The target is a Schlafen AlbA-2 domain-containing protein from Algoriphagus.

Target sequence: MNKHNIEKFDEEFIKKVLKSEEGISLDFKLKVSSKEKIARTISALANTKGGIIVVGISDQKKITGIDPNEEMYMIQDANDKFCIPPANIDFETIKWIDEAPAYNEPSEKFILKAMIHPSKQEIKSPDKNGILKVYRRVNDQSTSTI

Starting antibody Fv, numbered sequentially along each chain: VH: EVQLQQSGPVLVKPGASVKISCKASGYTFTDYLMHWVRQSNGKSLEWIGRINTYSGAASYKHNFKDKASLTVDKSSSTAYMELHSLTSEDSAVYYCARLPLDYWGQGTTLTVSS VL: QAVVTQESALTTSPGETVTLTCRSSTGAGVSSYGVNWVQEKPDHLFTGLIAGTSNRLPGVPARFSGSLIGDKAALTITGAQTEDEAIYFCALNHDGVEVFGGGTKLTVL

Predicted complex (target, then binder):
Amino acid sequence: MNKHNIEKFDEEFIKKVLKSEEGISLDFKLKVSSKEKIARTISALANTKGGIIVVGISDQKKITGIDPNEEMYMIQDANDKFCIPPANIDFETIKWIDEAPAYNEPSEKFILKAMIHPSKQEIKSPDKNGILKVYRRVNDQSTSTI
Amino acid sequence: EVQLQQSGPVLVKPGASVKISCKASGYTFTDYLMHWVRQSNGKSLEWIGRINTYSGAASYKHNFKDKASLTVDKSSSTAYMELHSLTSEDSAVYYCARLPLDYWGQGTTLTVSS
Amino acid sequence: QAVVTQESALTTSPGETVTLTCRSSTGAGVSSYGVNWVQEKPDHLFTGLIAGTSNRLPGVPARFSGSLIGDKAALTITGAQTEDEAIYFCALNHDGVEVFGGGTKLTVL
């Protein structure tokens, strides 16, 4: 059973993340739209050194906000269905205060931090062809080995 | 030497439930996802769903979500499919198959007859 | 939802090369999917042949090959044998759902 910390305000984490680039241990997602694709990212992070998927931040470092319960469900479900074995994942919902919200946009926005633990066991997930692969991070991308 | 051994043929009346087993041998059961497929009228194949044999989490084709329930018993290397509220239209041969559809069970014939 | 189309039947002779095709109703065609090929022999004997469009599975004779030809996936049998008489299905992974074609009955005379 994955652990989920209730909402916390973590301005220092957000500042650090906004200064960071994607890499071996860090991946940004605007939202989770494909369970098969996020499962490959989970496999890659777990098989390398572990790391963090941050949902609700664009590659251009814009905080857009998401529904953290929906995104957490998507990641949990992808891990359970497509990673074999599933990875160990912990979640944190982080509240962000937008100092200049757009018209009719709320000032409070949420992002999801999914913490992927490193795995001693190789975690496989299907590639686009349905073949189970061990993925690993190479720079900012999840790359399969044969 | 990979083998998927299914339970024997079943004859039941409409409205019944049945549970079909698929026992795996010759490989590590929890390393591969398992498909379930049925063949009706001797030719057409329908994908029913897939189960992660490690986690027990299952995916279903939409029209089978209320018809089928997929489970596993890791200690016996056995996958199960329970079929509910059977009608004569569910009469078919049912198969388990290992991802990526490389090895198949021998099939279980289900006959639903009044 | 994708509709997967195969030839209903083909006839060949021993030693001939025959190509079975599999196409999807979607505009992107089969190149957007992983394509598996499966053989059904008499008495419900199913065996996987090809996974991921072109990967021959272990133990499958070298005369079987998979490829893309235009907007179709193809299973080619180079030098067909009488034992290859069977029904051949393709299966596409479409958004996490497997979709089977109607199957091609291959007769080897």

Every structure and outcome here reflects how a prediction model sees the interface, and none is a laboratory measurement.

Q: What happens when VH stays as it is and VL histidine 94, in CDR-L3, is mutated to serine?

A: Predicted affinity is about the same. Neither histidine nor serine keeps up a contact with the target, so there seems to be little to lose. The starting design remains the running best.

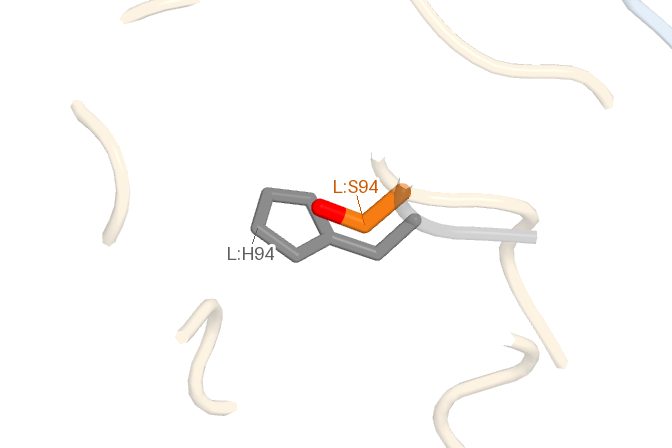
VL histidine 94 to serine, with the old side chain gray and the new one orange; target residues, blue in close-ups, are too distant to appear here. Throughout, dashed lines are the polar contacts of just the one model drawn; some don't hold up in repeat predictions, and the text doesn't count them.

Q: What about VH serine 55 to asparagine, in CDR-H2?

A: Predicted affinity hardly moves. Both side chains hydrogen-bond to the backbone of target Asp80 and rest against Pro86. Packing on target Asp80 is lost, as is that of VH Asn52 on target Lys81, while hydrogen bonds form between the backbones of VL Gly34 and target Lys128 and between VL Asn93 and target Glu36. The gains and losses may cancel, and serine stays.

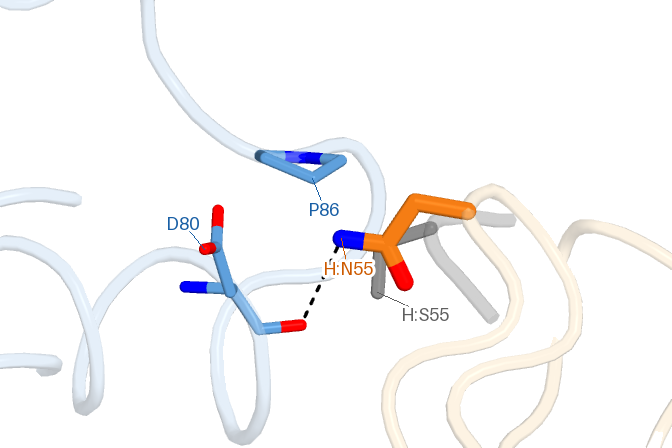
VH serine 55 to asparagine, with target Asp80 and Pro86.

Q: How does the design respond to VL glycine 52 to leucine, in CDR-L2?

A: Its predicted affinity is much lower. Glycine only grazes target Asn129 and Ile131, and with leucine the antibody cannot be placed reliably on the target. That leaves no new contacts to interpret, but a plausible inference is that a bulky side chain has no room here. Glycine is kept.

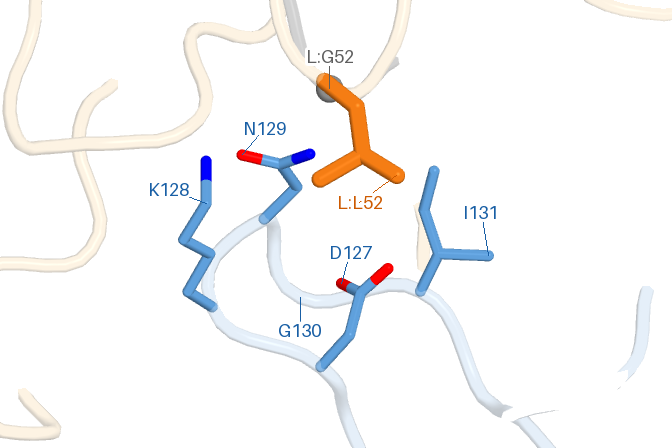
VL glycine 52 to leucine, laid onto the earlier design's pose, with target residues Asp127 through Ile131.

Q: What follows from VH tyrosine 54 to leucine, in CDR-H2?

A: Much lower predicted affinity follows. Tyrosine lies against target Ile84, Pro85 and Pro86, and aromatic rings often stack well on prolines. The leucine variant yields no trustworthy binding arrangement, suggesting that a nonpolar side chain alone is not enough for this loop. Tyrosine stays.

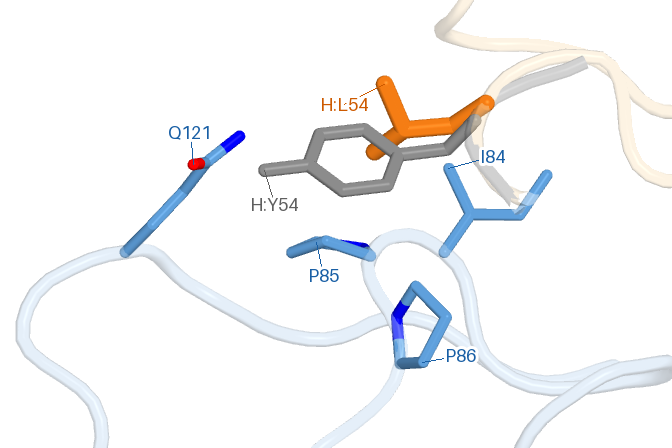
VH tyrosine 54 to leucine, with target Ile84, Pro85, Pro86 and Gln121.

Q: And VH leucine 33 to phenylalanine, in CDR-H1?

A: Predicted affinity is higher. Leucine touches target Ile84 and Leu132, and phenylalanine keeps both while also reaching Phe82 and Pro126. The larger ring probably fills this hydrophobic patch more completely, outweighing the loss of packing between VH Asn52 and target Lys81. This variant becomes the running best.

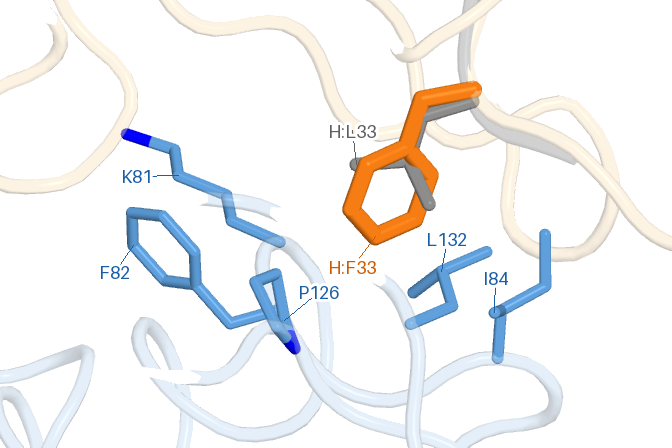
VH leucine 33 to phenylalanine, with target Lys81, Phe82, Ile84, Pro126 and Leu132.

Q: With VH Phe33 in place, what does VH tyrosine 54 to lysine do?

A: It leaves predicted affinity essentially unchanged. Lysine covers target Ile84, Pro85 and Pro86 as tyrosine does, presumably using the long hydrocarbon stretch of its side chain, and VH Ser55 picks up packing on target Asp80. A ring therefore seems dispensable here, but with no advantage the mutation is not carried forward.

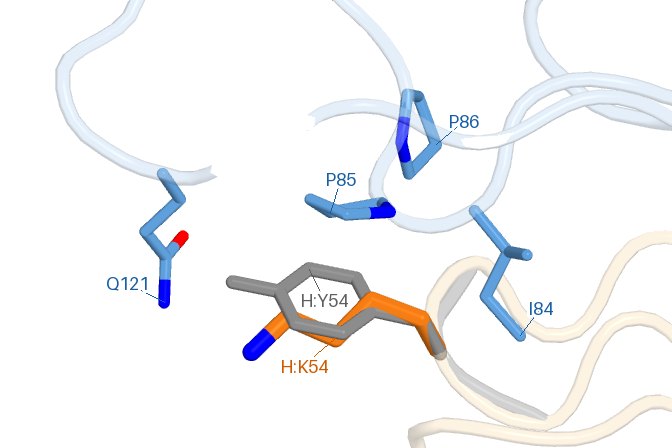
VH tyrosine 54 to lysine, with target Ile84, Pro85, Pro86 and Gln121.

Q: Suppose the mutation is VH phenylalanine 33 to proline. What then?

A: Predicted affinity is lower. Proline retains target Ile84 but gives up Phe82, Pro126 and Leu132, and VH Asn52 and Tyr54 also come away from target Ile84. A new hydrogen bond from VL Asp95 to target Ser34 does not appear to compensate. Proline is likely too small to span the patch, and its rigid backbone may disturb nearby residues. Phenylalanine stays.

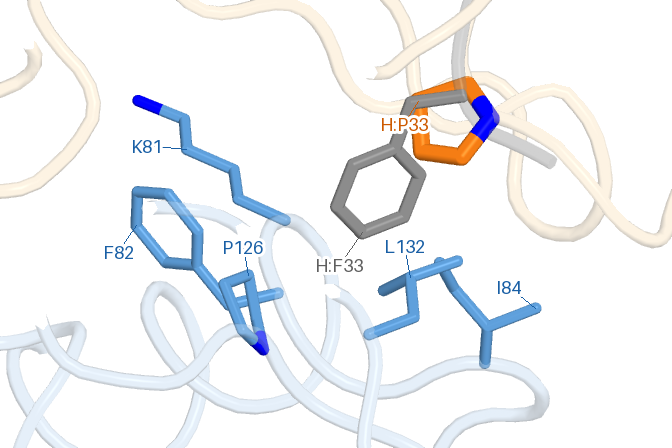
VH phenylalanine 33 to proline, with target Lys81, Phe82, Ile84, Pro126 and Leu132.

Q: How does VH tyrosine 54 to histidine compare with the running best?

A: The two are about level in predicted affinity. Histidine sits against the same target residues, Ile84, Pro85 and Pro86, so its smaller ring apparently covers enough of the loop. The running best keeps tyrosine.

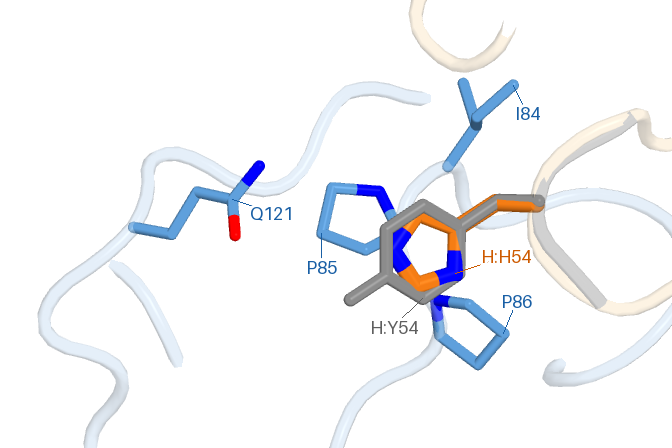
VH tyrosine 54 to histidine, with target Ile84, Pro85, Pro86 and Gln121.

Q: What does VL histidine 94 to serine do now that the design carries VH Phe33?

A: Again, predicted affinity holds steady. Histidine now brushes target Glu36, whereas serine has no lasting contact. So faint a touch seems to contribute little, and histidine is retained.

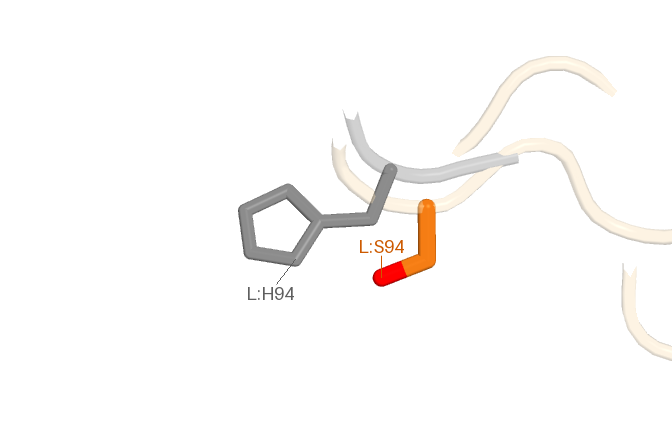
VL histidine 94 to serine, with no target residue near enough to be drawn.

Q: And VH tyrosine 54 to leucine, on this same background?

A: Predicted affinity is much lower, as before. This time the contacts can be read: leucine meets target Ile84 and Pro85 but misses Pro86, which tyrosine, lysine and histidine all reach. Its short, branched shape may fit this loop poorly, although that lost contact may not account for so large a drop. Tyrosine stays.

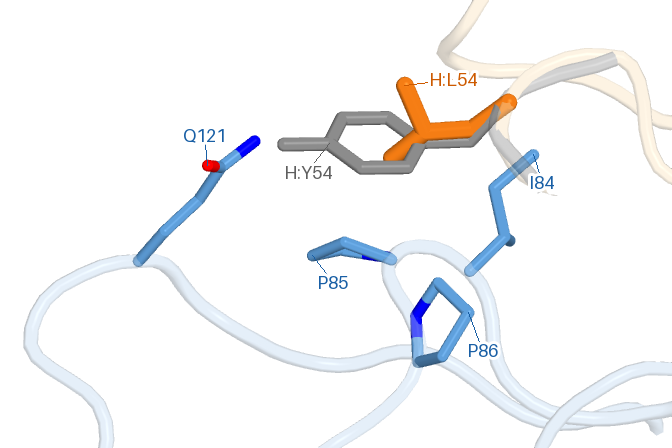
VH tyrosine 54 to leucine, beside target Ile84, Pro85, Pro86 and Gln121.

Q: What comes of VL asparagine 93 to arginine, in CDR-L3?

A: This variant has higher predicted affinity. Asparagine only skims target Lys128, Asn129 and Gly130. Arginine forms a salt bridge with target Glu36, hydrogen-bonds to the backbone of Asp127 and Lys128, and lies along Asn129 and Gly130. Its length and its charged, hydrogen-donating tip seem well suited to linking the target's helix and loop, despite the nearby positive charge of target Arg40.

Elsewhere, VH Asn52 regains its packing on target Lys81, VL Ser31 gains a backbone hydrogen bond to target Lys128, and VL Asp95 hydrogen-bonds to target Ser34. VL Arg93 joins VH Phe33 in the running best.

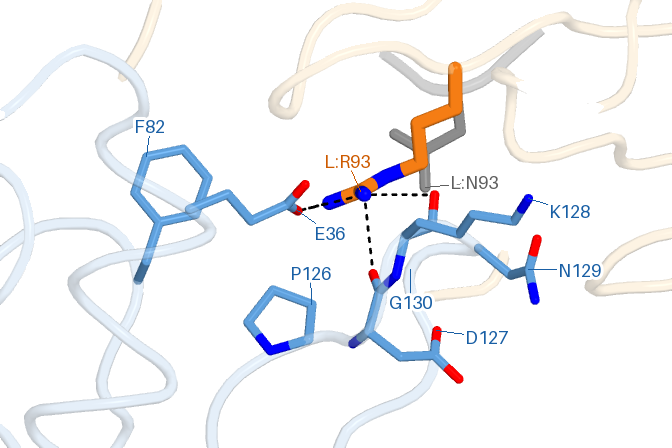
VL asparagine 93 to arginine, with target Glu36, Phe82 and Pro126 through Gly130.

Q: Further along CDR-L3, what is the effect of VL glutamate 98 to valine?

A: Predicted affinity comes out lower. Neither residue is in sustained contact with the target, so the contacts do not explain the result. An effect on the shape of the antibody loop is possible but unproven. Glutamate is kept.

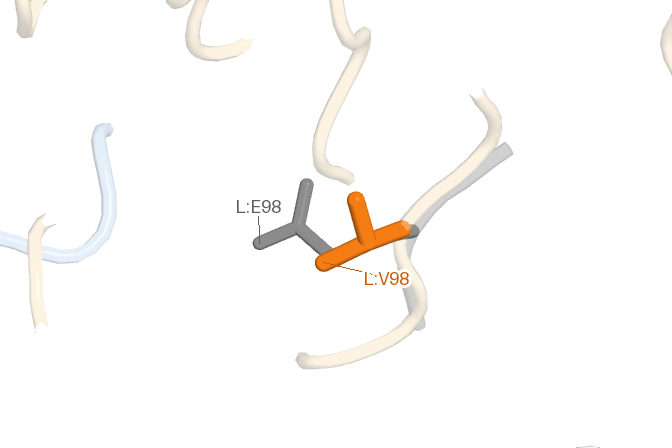
VL glutamate 98 to valine, with no target residue close enough to show.

Q: Back in CDR-H2, how does VH threonine 53 to phenylalanine fare?

A: It lowers predicted affinity. Threonine lightly touches target Ile84, while phenylalanine finds no stable partner on the target, and VH Asn52 loses its packing on target Lys81. The ring may unsettle CDR-H2 without adding anything to the interface. Threonine stays.

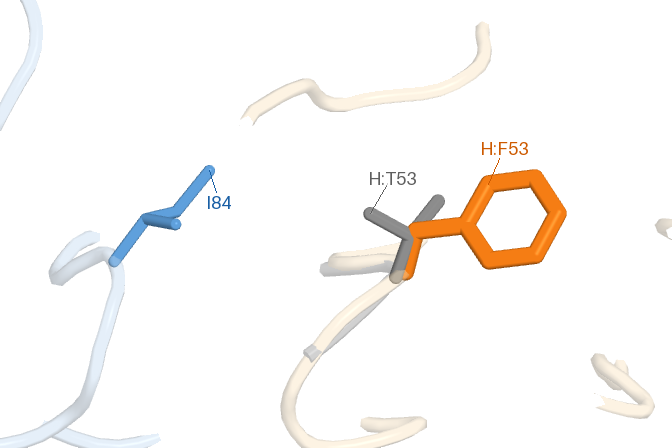
VH threonine 53 to phenylalanine, with target Ile84.

Q: What about VL serine 31 to glycine, in CDR-L1?

A: There is no appreciable change in predicted affinity. Both residues hydrogen-bond to target Lys128 through their backbone, which probably explains why the side chain can go at little cost. The running best keeps serine.

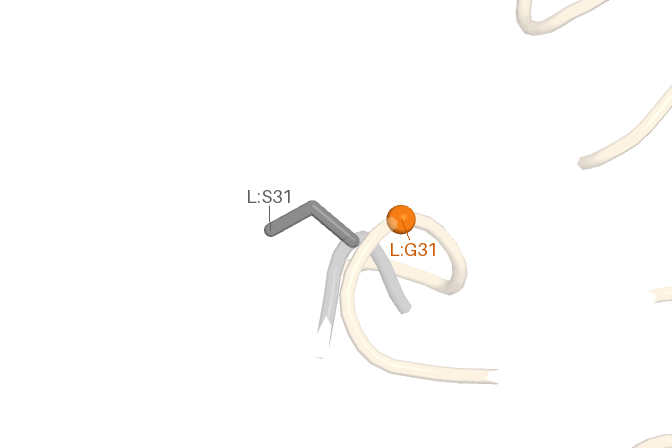
VL serine 31 to glycine, with no target residue drawn.

The best design overall carries VH leucine 33 to phenylalanine and VL asparagine 93 to arginine. Its predicted affinity is much higher than that of the starting design, and its interface is modelled with confidence.

Final sequence: VH: EVQLQQSGPVLVKPGASVKISCKASGYTFTDYFMHWVRQSNGKSLEWIGRINTYSGAASYKHNFKDKASLTVDKSSSTAYMELHSLTSEDSAVYYCARLPLDYWGQGTTLTVSS VL: QAVVTQESALTTSPGETVTLTCRSSTGAGVSSYGVNWVQEKPDHLFTGLIAGTSNRLPGVPARFSGSLIGDKAALTITGAQTEDEAIYFCALRHDGVEVFGGGTKLTVL

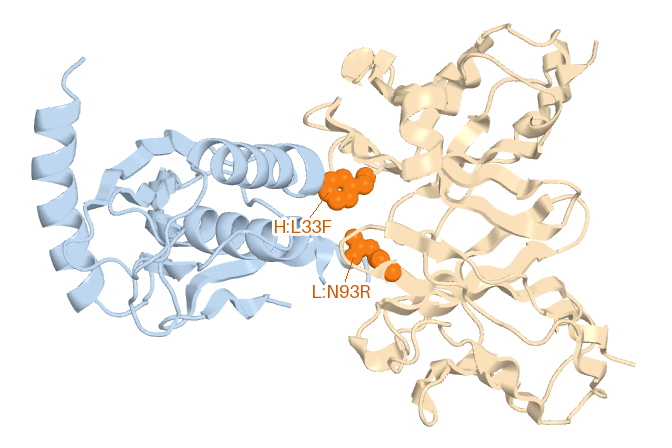
The whole final complex, with the target pale blue, the antibody pale orange, and the mutated side chains, VH Phe33 and VL Arg93, as orange spheres.

What, then, does this target want from a binder? The predictions favor a large hydrophobic ring at VH 33, spanning target Phe82, Ile84, Pro126 and Leu132. At VL 93 they favor a long, positively charged hydrogen-bond donor, arginine, which reaches both target Glu36 and the backbone of Asp127 and Lys128. At VH 54 they favor a side chain that covers target Ile84 through Pro86, with tyrosine, histidine and lysine serving about equally.

Around these positions, the small polar VH Asn52 and Ser55 hydrogen-bond to the target backbone at Asp80, with VH Asn52 also reaching target Cys83. VH Arg50, Ala57 and Leu99 and VL Ala51 add packing, and VL Asp95 and Gly96 add hydrogen bonds. Of these supporting residues only VH Ser55 is varied, and it accepts asparagine. VL 31 and VL 94 tolerate the smaller residues tried.

The predictions disfavor leucine at VH 54, proline at VH 33, and added bulk in the form of leucine at VL 52 or phenylalanine at VH 53. They also favor glutamate over valine at VL 98, a reminder that a residue can matter without a steady hold on the target.